Nanobody variants against a TraR/DksA family regulator

A phenylalanine near the end of a helix marks this site on a TraR/DksA family transcriptional regulator from Oceanospirillaceae. An acidic loop follows it, and the N-terminal helix lies alongside. The binder is a nanobody, numbered sequentially along its chain. Every complex described here is a model, and every binding outcome a prediction drawn from it.

Target sequence: MDREQLERCHEALIKLKQELSEEIASLEQSARPVQLDQQAVGRVSRGDAMQQQSMALANLEQCRQRMQEVMHAEQRFSEAEYGYCEHCDSVISLPRLLARPESRFCLSCQSAVERTQ

Starting nanobody: QVQLVESGGGLVQAGGSLRLSCAASGYTSSIYAYGWFRQAPGKEREGVAAMAILGDLPLYADSVKGRFTISRDKGKNTVYLQMDSLKPEDTATYYCAAQSIGLRRGQYDHWGQGTQVTVSS

Folding the sequences together gives this model.
């Protein structure tokens, strides 16, 4: 990678971080405990509200996990180590980094990790 | 193809301060990180401070943490080392170094000629 390509990946990472921060804030509001007025809300409406909360909590966990990977990638930039697979030390492809700037592994190593789960 | 020139060294009393400058020229778009190193007579060269051009977190040797600060002026291709609370043990030749993109952390391929810092008791 050259400097322009690294700057593009860094910009993509910053944009992702901002998007995740906003999404986490929104999901935290949707995941708040449901309080329902017993006179205004029936059992079906209460069930729908609890399902929406459960989906928001699941999505929130996914966003928080991805945010951790983003923060790890920021540290890799500060260490001048960004763009190398953390398992085999090979260069991660530019298309992969532009699509997923928080990537820690090359495709081969990512596939291997997924197979052992 | 990259030139690094240090300046700002000199003689200073213990407890005093100096600010070193490193002017980078040539093909500076190839640089991923800058570092400051020092070498005292009879000792091996050691890393003092480093910063990547796309990172927010400088790195420091434990012996200088809290006393030295690395910074960069992006517009002038200049890297600085602010040295405060200087001790006689800080006496050394100080070198600016650069790591090109494609090298791994700690692999510096461009070096300045050095500037002498002498701290008297």
């Amino acid at each position: 990678m050259d400097r322009e390509q690294l700057e593009r990946c860094h910009e993509a990472l910053i944009k992702l971080k901002q998007e995740l921060s906003e999404e986490i804030a929104s999901l935290e509001q949707s995941a708040r405990p449901v309080q329902l007025d017993q006179q205004a809300v029936g059992r079906v409406s209460r069930g729908d509200a609890m399902q929406q909360q459960s989906m928001a909590l699941a999505n929130l966990e996914q966003c928080r996990q991805r945010m951790q990977e983003v923060m790890h990638a920021e540290q890799r930039f500060s260490e001048a180590e960004y763009g190398y697979c953390e398992h085999c030390d090979s260069v991660i492809s530019l298309p992969r980094l532009l699509a997923r700037p928080e990537s820690r592994f090359c495709l081969s190593c990512q596939s291997a990790v997924e197979r052992t789960q | 193809q990259v030139q690094l020139v240090e300046s700002g060294g000199g003689l200073v009393q213990a407890g005093g301060s100096l600010r070193l400058s490193c002017a980078a020229s040539g093909y500076t778009s190839s640089i991923y990180a800058y570092g400051w190193f020092r070498q005292a007579p009879g000792k091996e060269r050691e890393g003092v401070a480093a910063m990547a051009i796309l990172g927010d977190l400088p790195l420091y040797a434990d012996s200088v943490k809290g006393r030295f600060t690395i910074s960069r002026d992006k517009g002038k291709n200049t890297v600085y080392l602010q040295m405060d609370s200087l001790k006689p043990e800080d006496t050394a030749t100080y070198y600016c170094a650069a790591q090109s993109i494609g090298l791994r952390r700690g692999q510096y391929d461009h070096w300045g000629q050095g500037t002498q810092v002498t701290v008297s008791s």

Each variant is compared with the parent sequence, the best design up to that point.

I101D yields a binder predicted to grip the target far less firmly than the parent sequence. In CDR3, I101 rests against the target's R3 and L6, while the variant has no reliable pose. Aspartate could in principle pair with R3, but the spot seems to favor a nonpolar side chain.

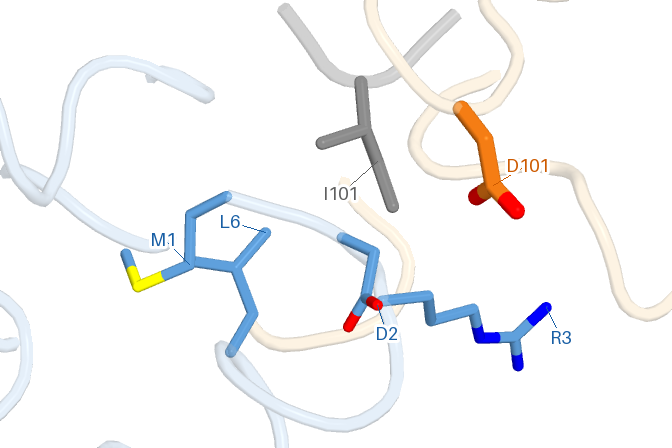
I101D near target M1, D2, R3 and L6, with the old side chain gray, the new one orange and target residues blue. Here and below, any dashes link polar atoms that lie close in one sampled model; the text goes by what most predictions agree on, which may be fewer bonds.

For R104N, predicted binding is much lower. This CDR3 arginine forms salt bridges with the target's E81 and D89 and lies against Y84, despite the like charge of R76 nearby. Short, neutral asparagine cannot make those bridges, which may be why the model finds no convincing placement.

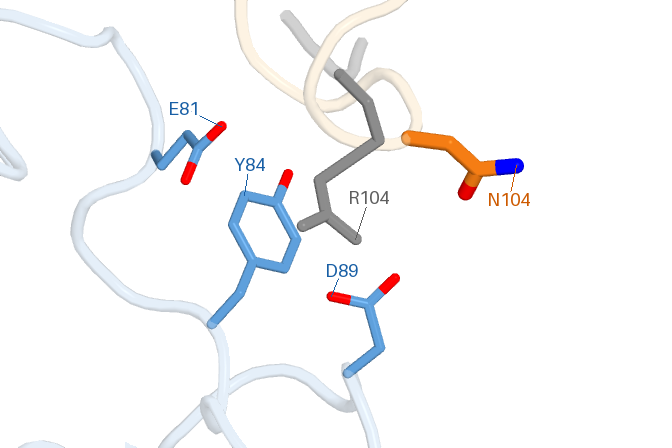
R104N with target E81, Y84 and D89.

With T28M and G55D, the complex is likely far looser, and its geometry is uncertain. In CDR1, T28 has a backbone hydrogen bond with the target's R3, and in CDR2, G55 just brushes the target's F77 and S78. Either added bulk at 28 or a charge replacing flexible glycine could be responsible.

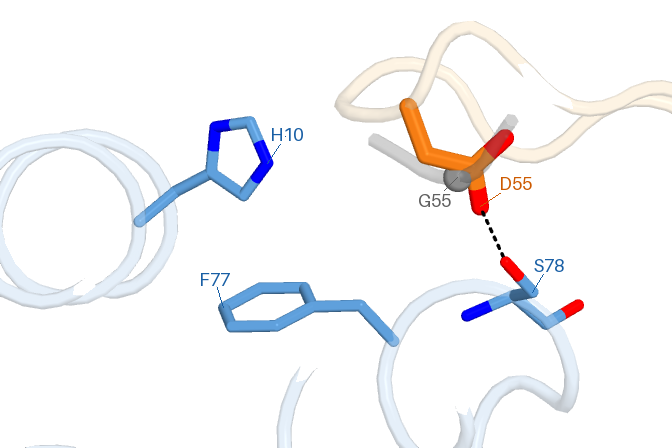
G55D with target H10, F77 and S78.

A52L likely makes a much poorer binder. The small CDR2 alanine sits against the target's S78, and with leucine no dependable pose emerges. There is probably too little room for a branched side chain.

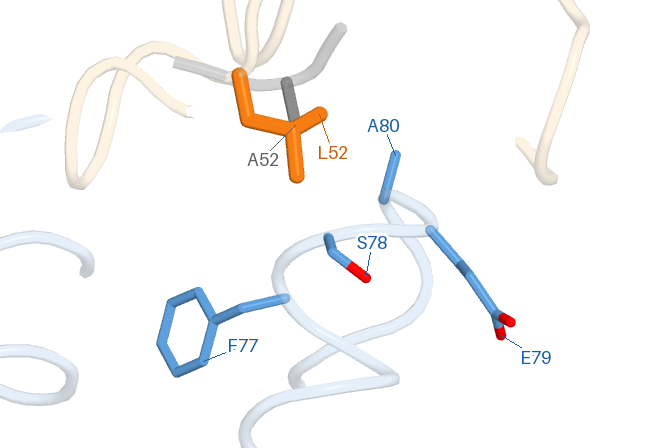
A52L with target F77, S78, E79 and A80.

As a result of S29R and Q99E, predicted affinity falls sharply, and the binder cannot be placed with confidence. S29 in CDR1 only grazes the target's R3, as Q99 in CDR3 does A80. Arginine near R3 and glutamate near the acidic loop could each be repelled, but their effects cannot be separated.

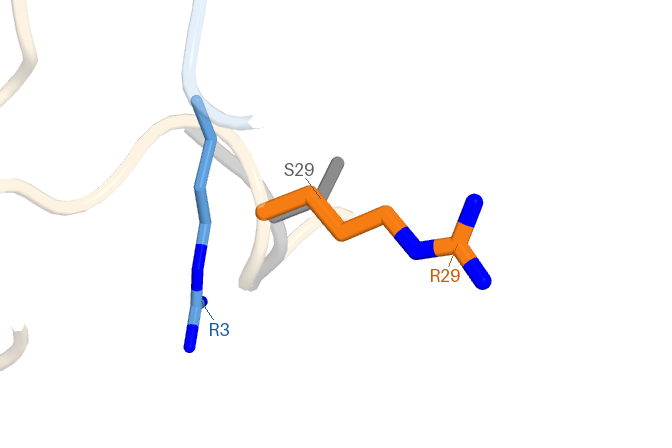
S29R with target R3, the variant laid onto the earlier design's pose.

R104M greatly weakens predicted binding and leaves the pose unresolved. Methionine keeps much of arginine's length and could still lie along the target's Y84, but cannot form salt bridges with E81 and D89. Taken with R104N, this suggests that the charge matters.

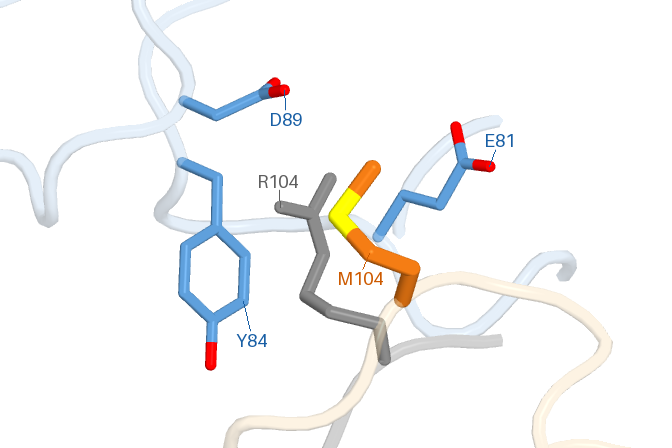
R104M with target E81, Y84 and D89.

S29D and L54M yield a binder expected to hold the target more firmly. D29 gains a backbone hydrogen bond with the target's R3 as T28 loses its own, and places a complementary charge nearby. In CDR2, M54 keeps leucine's contacts with the target's L6, E7 and H10, but gives up F77 and a backbone hydrogen bond with H10. The binder's Y32 now meets F77 and hydrogen bonds to its backbone. Neither mutation can be credited alone, and both enter the parent sequence.

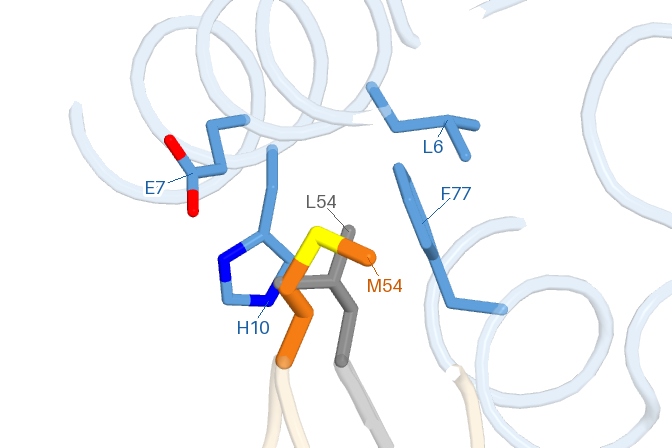
L54M with target L6, E7, H10 and F77.

For R105Y, predicted binding is about steady. In CDR3, R105 lies along the target's E79 and E81, with a salt bridge to E79. Tyrosine loses those contacts, keeps the backbone hydrogen bond with E81 and adds a hydrogen bond to D89. The exchange appears even, and the parent sequence keeps arginine.

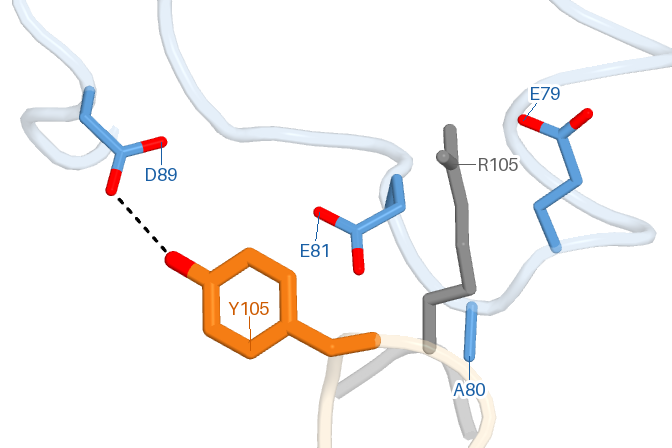
R105Y with target E79, A80, E81 and D89.

The complex bearing S30K and Y32F is likely much looser, with no trustworthy pose. In CDR1, S30 lightly touches the target's R3, while Y32 nestles against L6, F77 and A80. Phenylalanine lacks the hydroxyl available for bonding to the F77 backbone, and lysine brings positive charge toward R3. Either could account for the result.

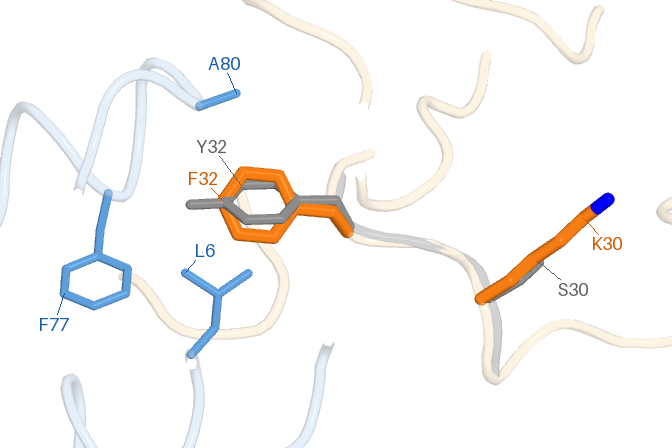
Y32F and S30K with target L6, F77 and A80.

Y32W likely gives a poorer binder. Tryptophan keeps the target's L6 and A80 and reaches E81 and Y82, but loses both the contact and the hydrogen bond with F77. The binder's D29 also lets go of R3, and L59 of S78 and E79. The larger ring seems to shift the fit, at a cost that the new contacts do not repay.

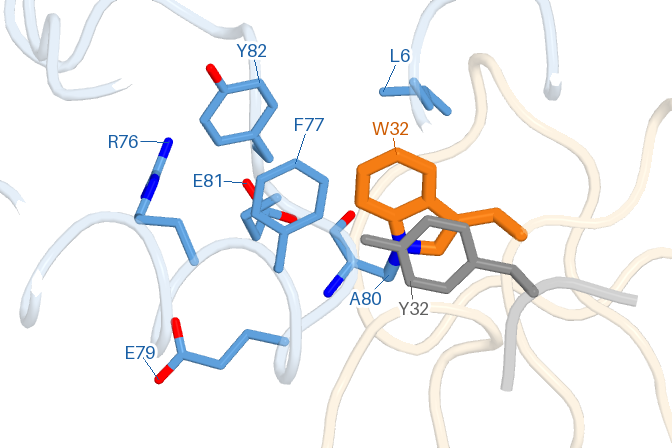
Y32W with target L6, R76, F77, E79, A80, E81 and Y82.

As a result of I101Q, predicted affinity drops steeply. In the current parent sequence I101 leans on the target's R3, and the glutamine variant settles into no clear pose. Since a neutral polar residue fares as badly as aspartate, the position probably needs a hydrophobic surface against the arginine's aliphatic stem.

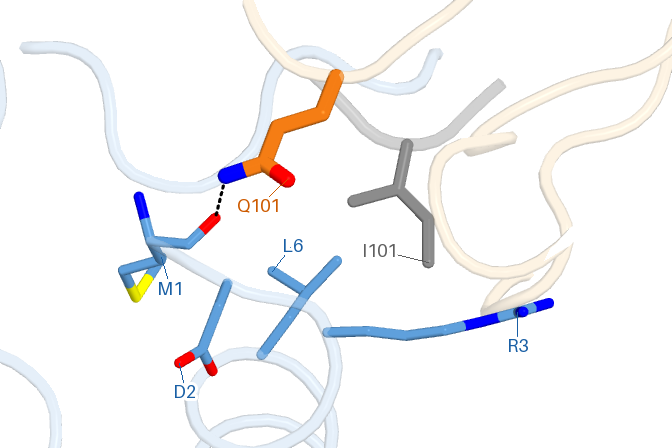
I101Q with target M1, D2, R3 and L6.

L57H with R104Y severely weakens predicted binding, leaving the binder's placement in doubt. In CDR2, L57 touches the target's Q75 and S78 and has a backbone hydrogen bond with S78. Tyrosine at 104 cannot form the salt bridges with the target's E81 and D89. The earlier replacements of R104 make it the likelier cause, though this variant cannot establish that.

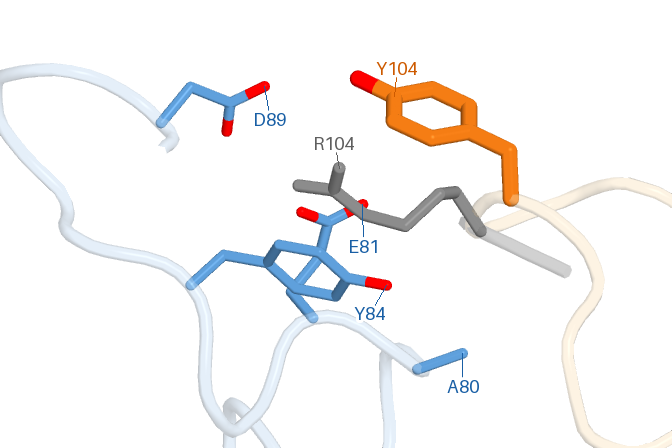
R104Y with target A80, E81, Y84 and D89, the variant laid onto the earlier design's pose.

D56F yields a binder predicted to grip more firmly than the parent sequence. The CDR2 aspartate has no lasting contact in the parent, whereas phenylalanine fits against the target's H10, L13, I14, E74 and F77 and makes a backbone hydrogen bond with S78. The ring appears to cover a largely hydrophobic patch between the helices, which suits aspartate poorly. F56 is carried forward.

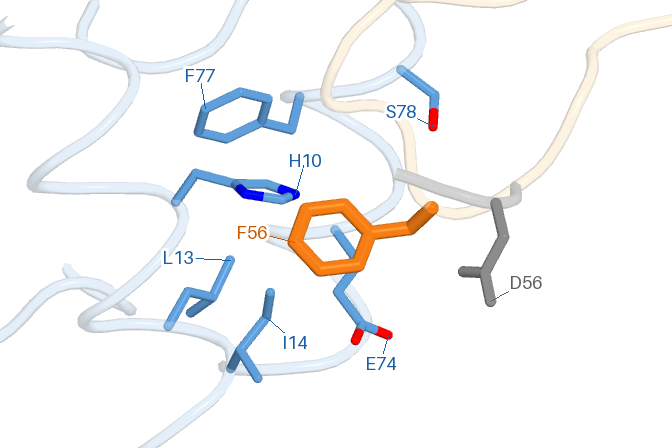
D56F with target H10, L13, I14, E74, F77 and S78.

For Q99R, predicted binding is far lower. Where glutamine only skims the target's A80, arginine hydrogen bonds to the backbone of E79 and A80 and forms a salt bridge with E81. Meanwhile the binder's R105 loses its salt bridge with E79, and Y32 loses hold of F77. Another arginine may crowd this loop, but the contacts do not explain so large a drop.

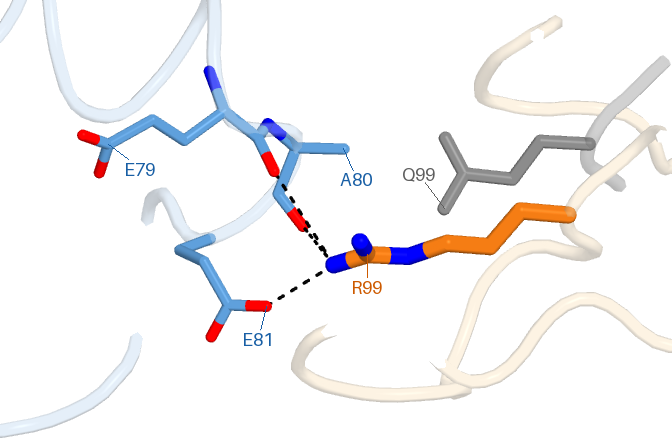
Q99R with target E79, A80 and E81.

With L57H alone, the complex is likely tighter. Histidine keeps the backbone hydrogen bond with the target's S78, rests its ring against that residue and adds a hydrogen bond to Q75, so a polar ring seems to suit this polar stretch. The binder's A52 regains S78, while L59 leaves it and Y32 parts from F77. H57 joins the parent sequence. The result further implicates R104Y in the earlier pair, although F56 was absent then.

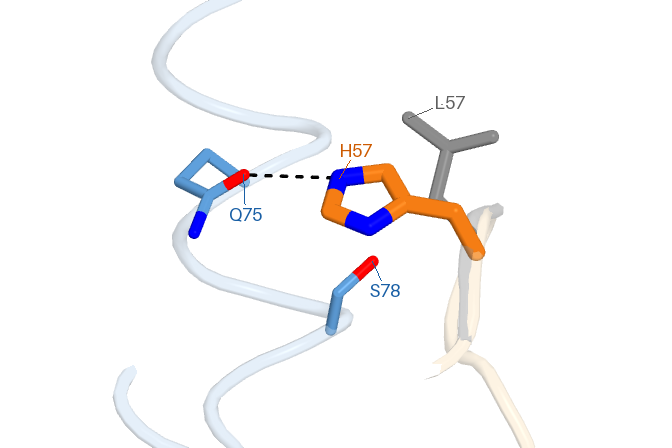
L57H with target Q75 and S78.

G102I likely makes a poorer binder. The CDR3 glycine makes slight contact with the target's Y84, and isoleucine finds no stable partner. It may restrict a backbone shape that glycine allows, though the contacts say little about this.

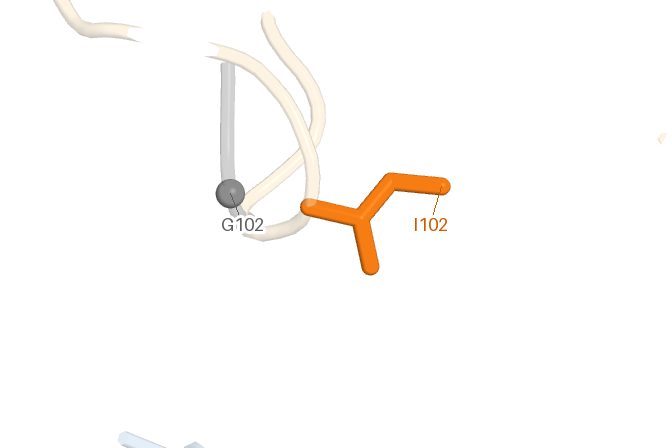
G102I, with no target residue close enough to be drawn.

As a result of F56M, predicted affinity decreases greatly. Methionine retains the target's E74 and the backbone hydrogen bond with S78, but loses H10, L13, I14 and F77. The binder's H57 also loses its bond to Q75, and a new salt bridge from D29 to the target's R3 does not compensate. Hydrophobicity alone seems insufficient here without the breadth of the ring.

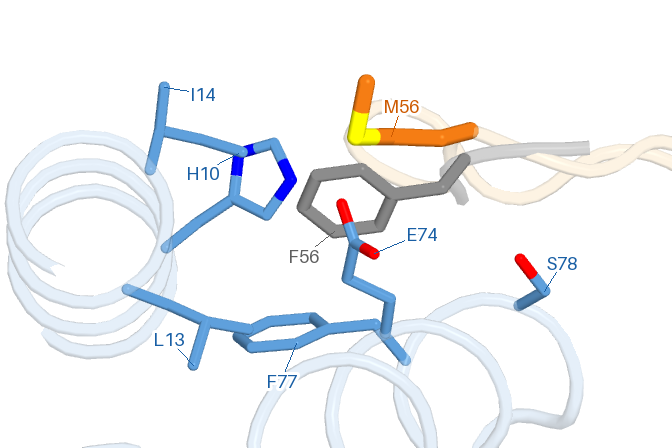
F56M with target H10, L13, I14, E74, F77 and S78.

The best design carries S29D, L54M, D56F and L57H. It is predicted to bind far better than the starting nanobody, and its interface is modeled with confidence.

Final nanobody: QVQLVESGGGLVQAGGSLRLSCAASGYTDSIYAYGWFRQAPGKEREGVAAMAIMGFHPLYADSVKGRFTISRDKGKNTVYLQMDSLKPEDTATYYCAAQSIGLRRGQYDHWGQGTQVTVSS

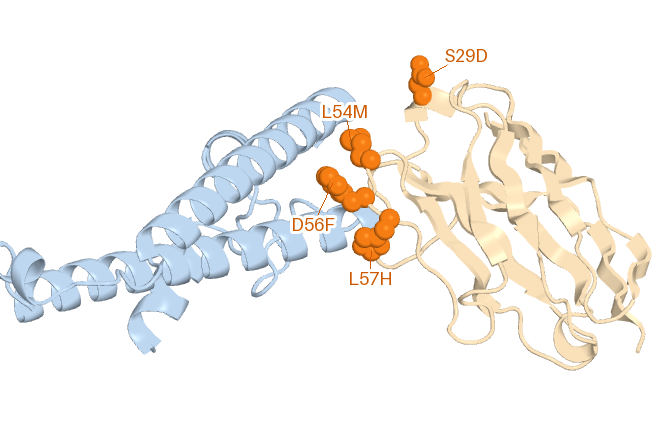
The whole final complex, with the target pale blue, the binder pale orange and the side chains that differ from the start as orange spheres.

On the target's helices, the predictions favor a closely fitted CDR2. An aromatic ring at binder position 56 covers H10, L13, I14, E74 and F77, and does better than aspartate or methionine. M54 lies over L6, E7, H10 and F77 in the final model, H57 bonds to Q75, and position 52 is best kept small beside S78.

At the target's acidic loop, they favor arginine at binder position 104, reaching E81 and D89, while 105 tolerates tyrosine as well as arginine. Near the target's R3 they favor nonpolar I101 and accommodate D29, which is tested only alongside M54. Tyrosine remains the preferred residue at 32, against the target's L6 and A80.

The predictions argue against polar residues at 101, neutral replacements at 104, extra bulk at 32, 52 or 102, and arginine at 99, even though it forms new bonds. Positive charge near the target's R3 is also suspect, but that evidence comes only from paired mutations.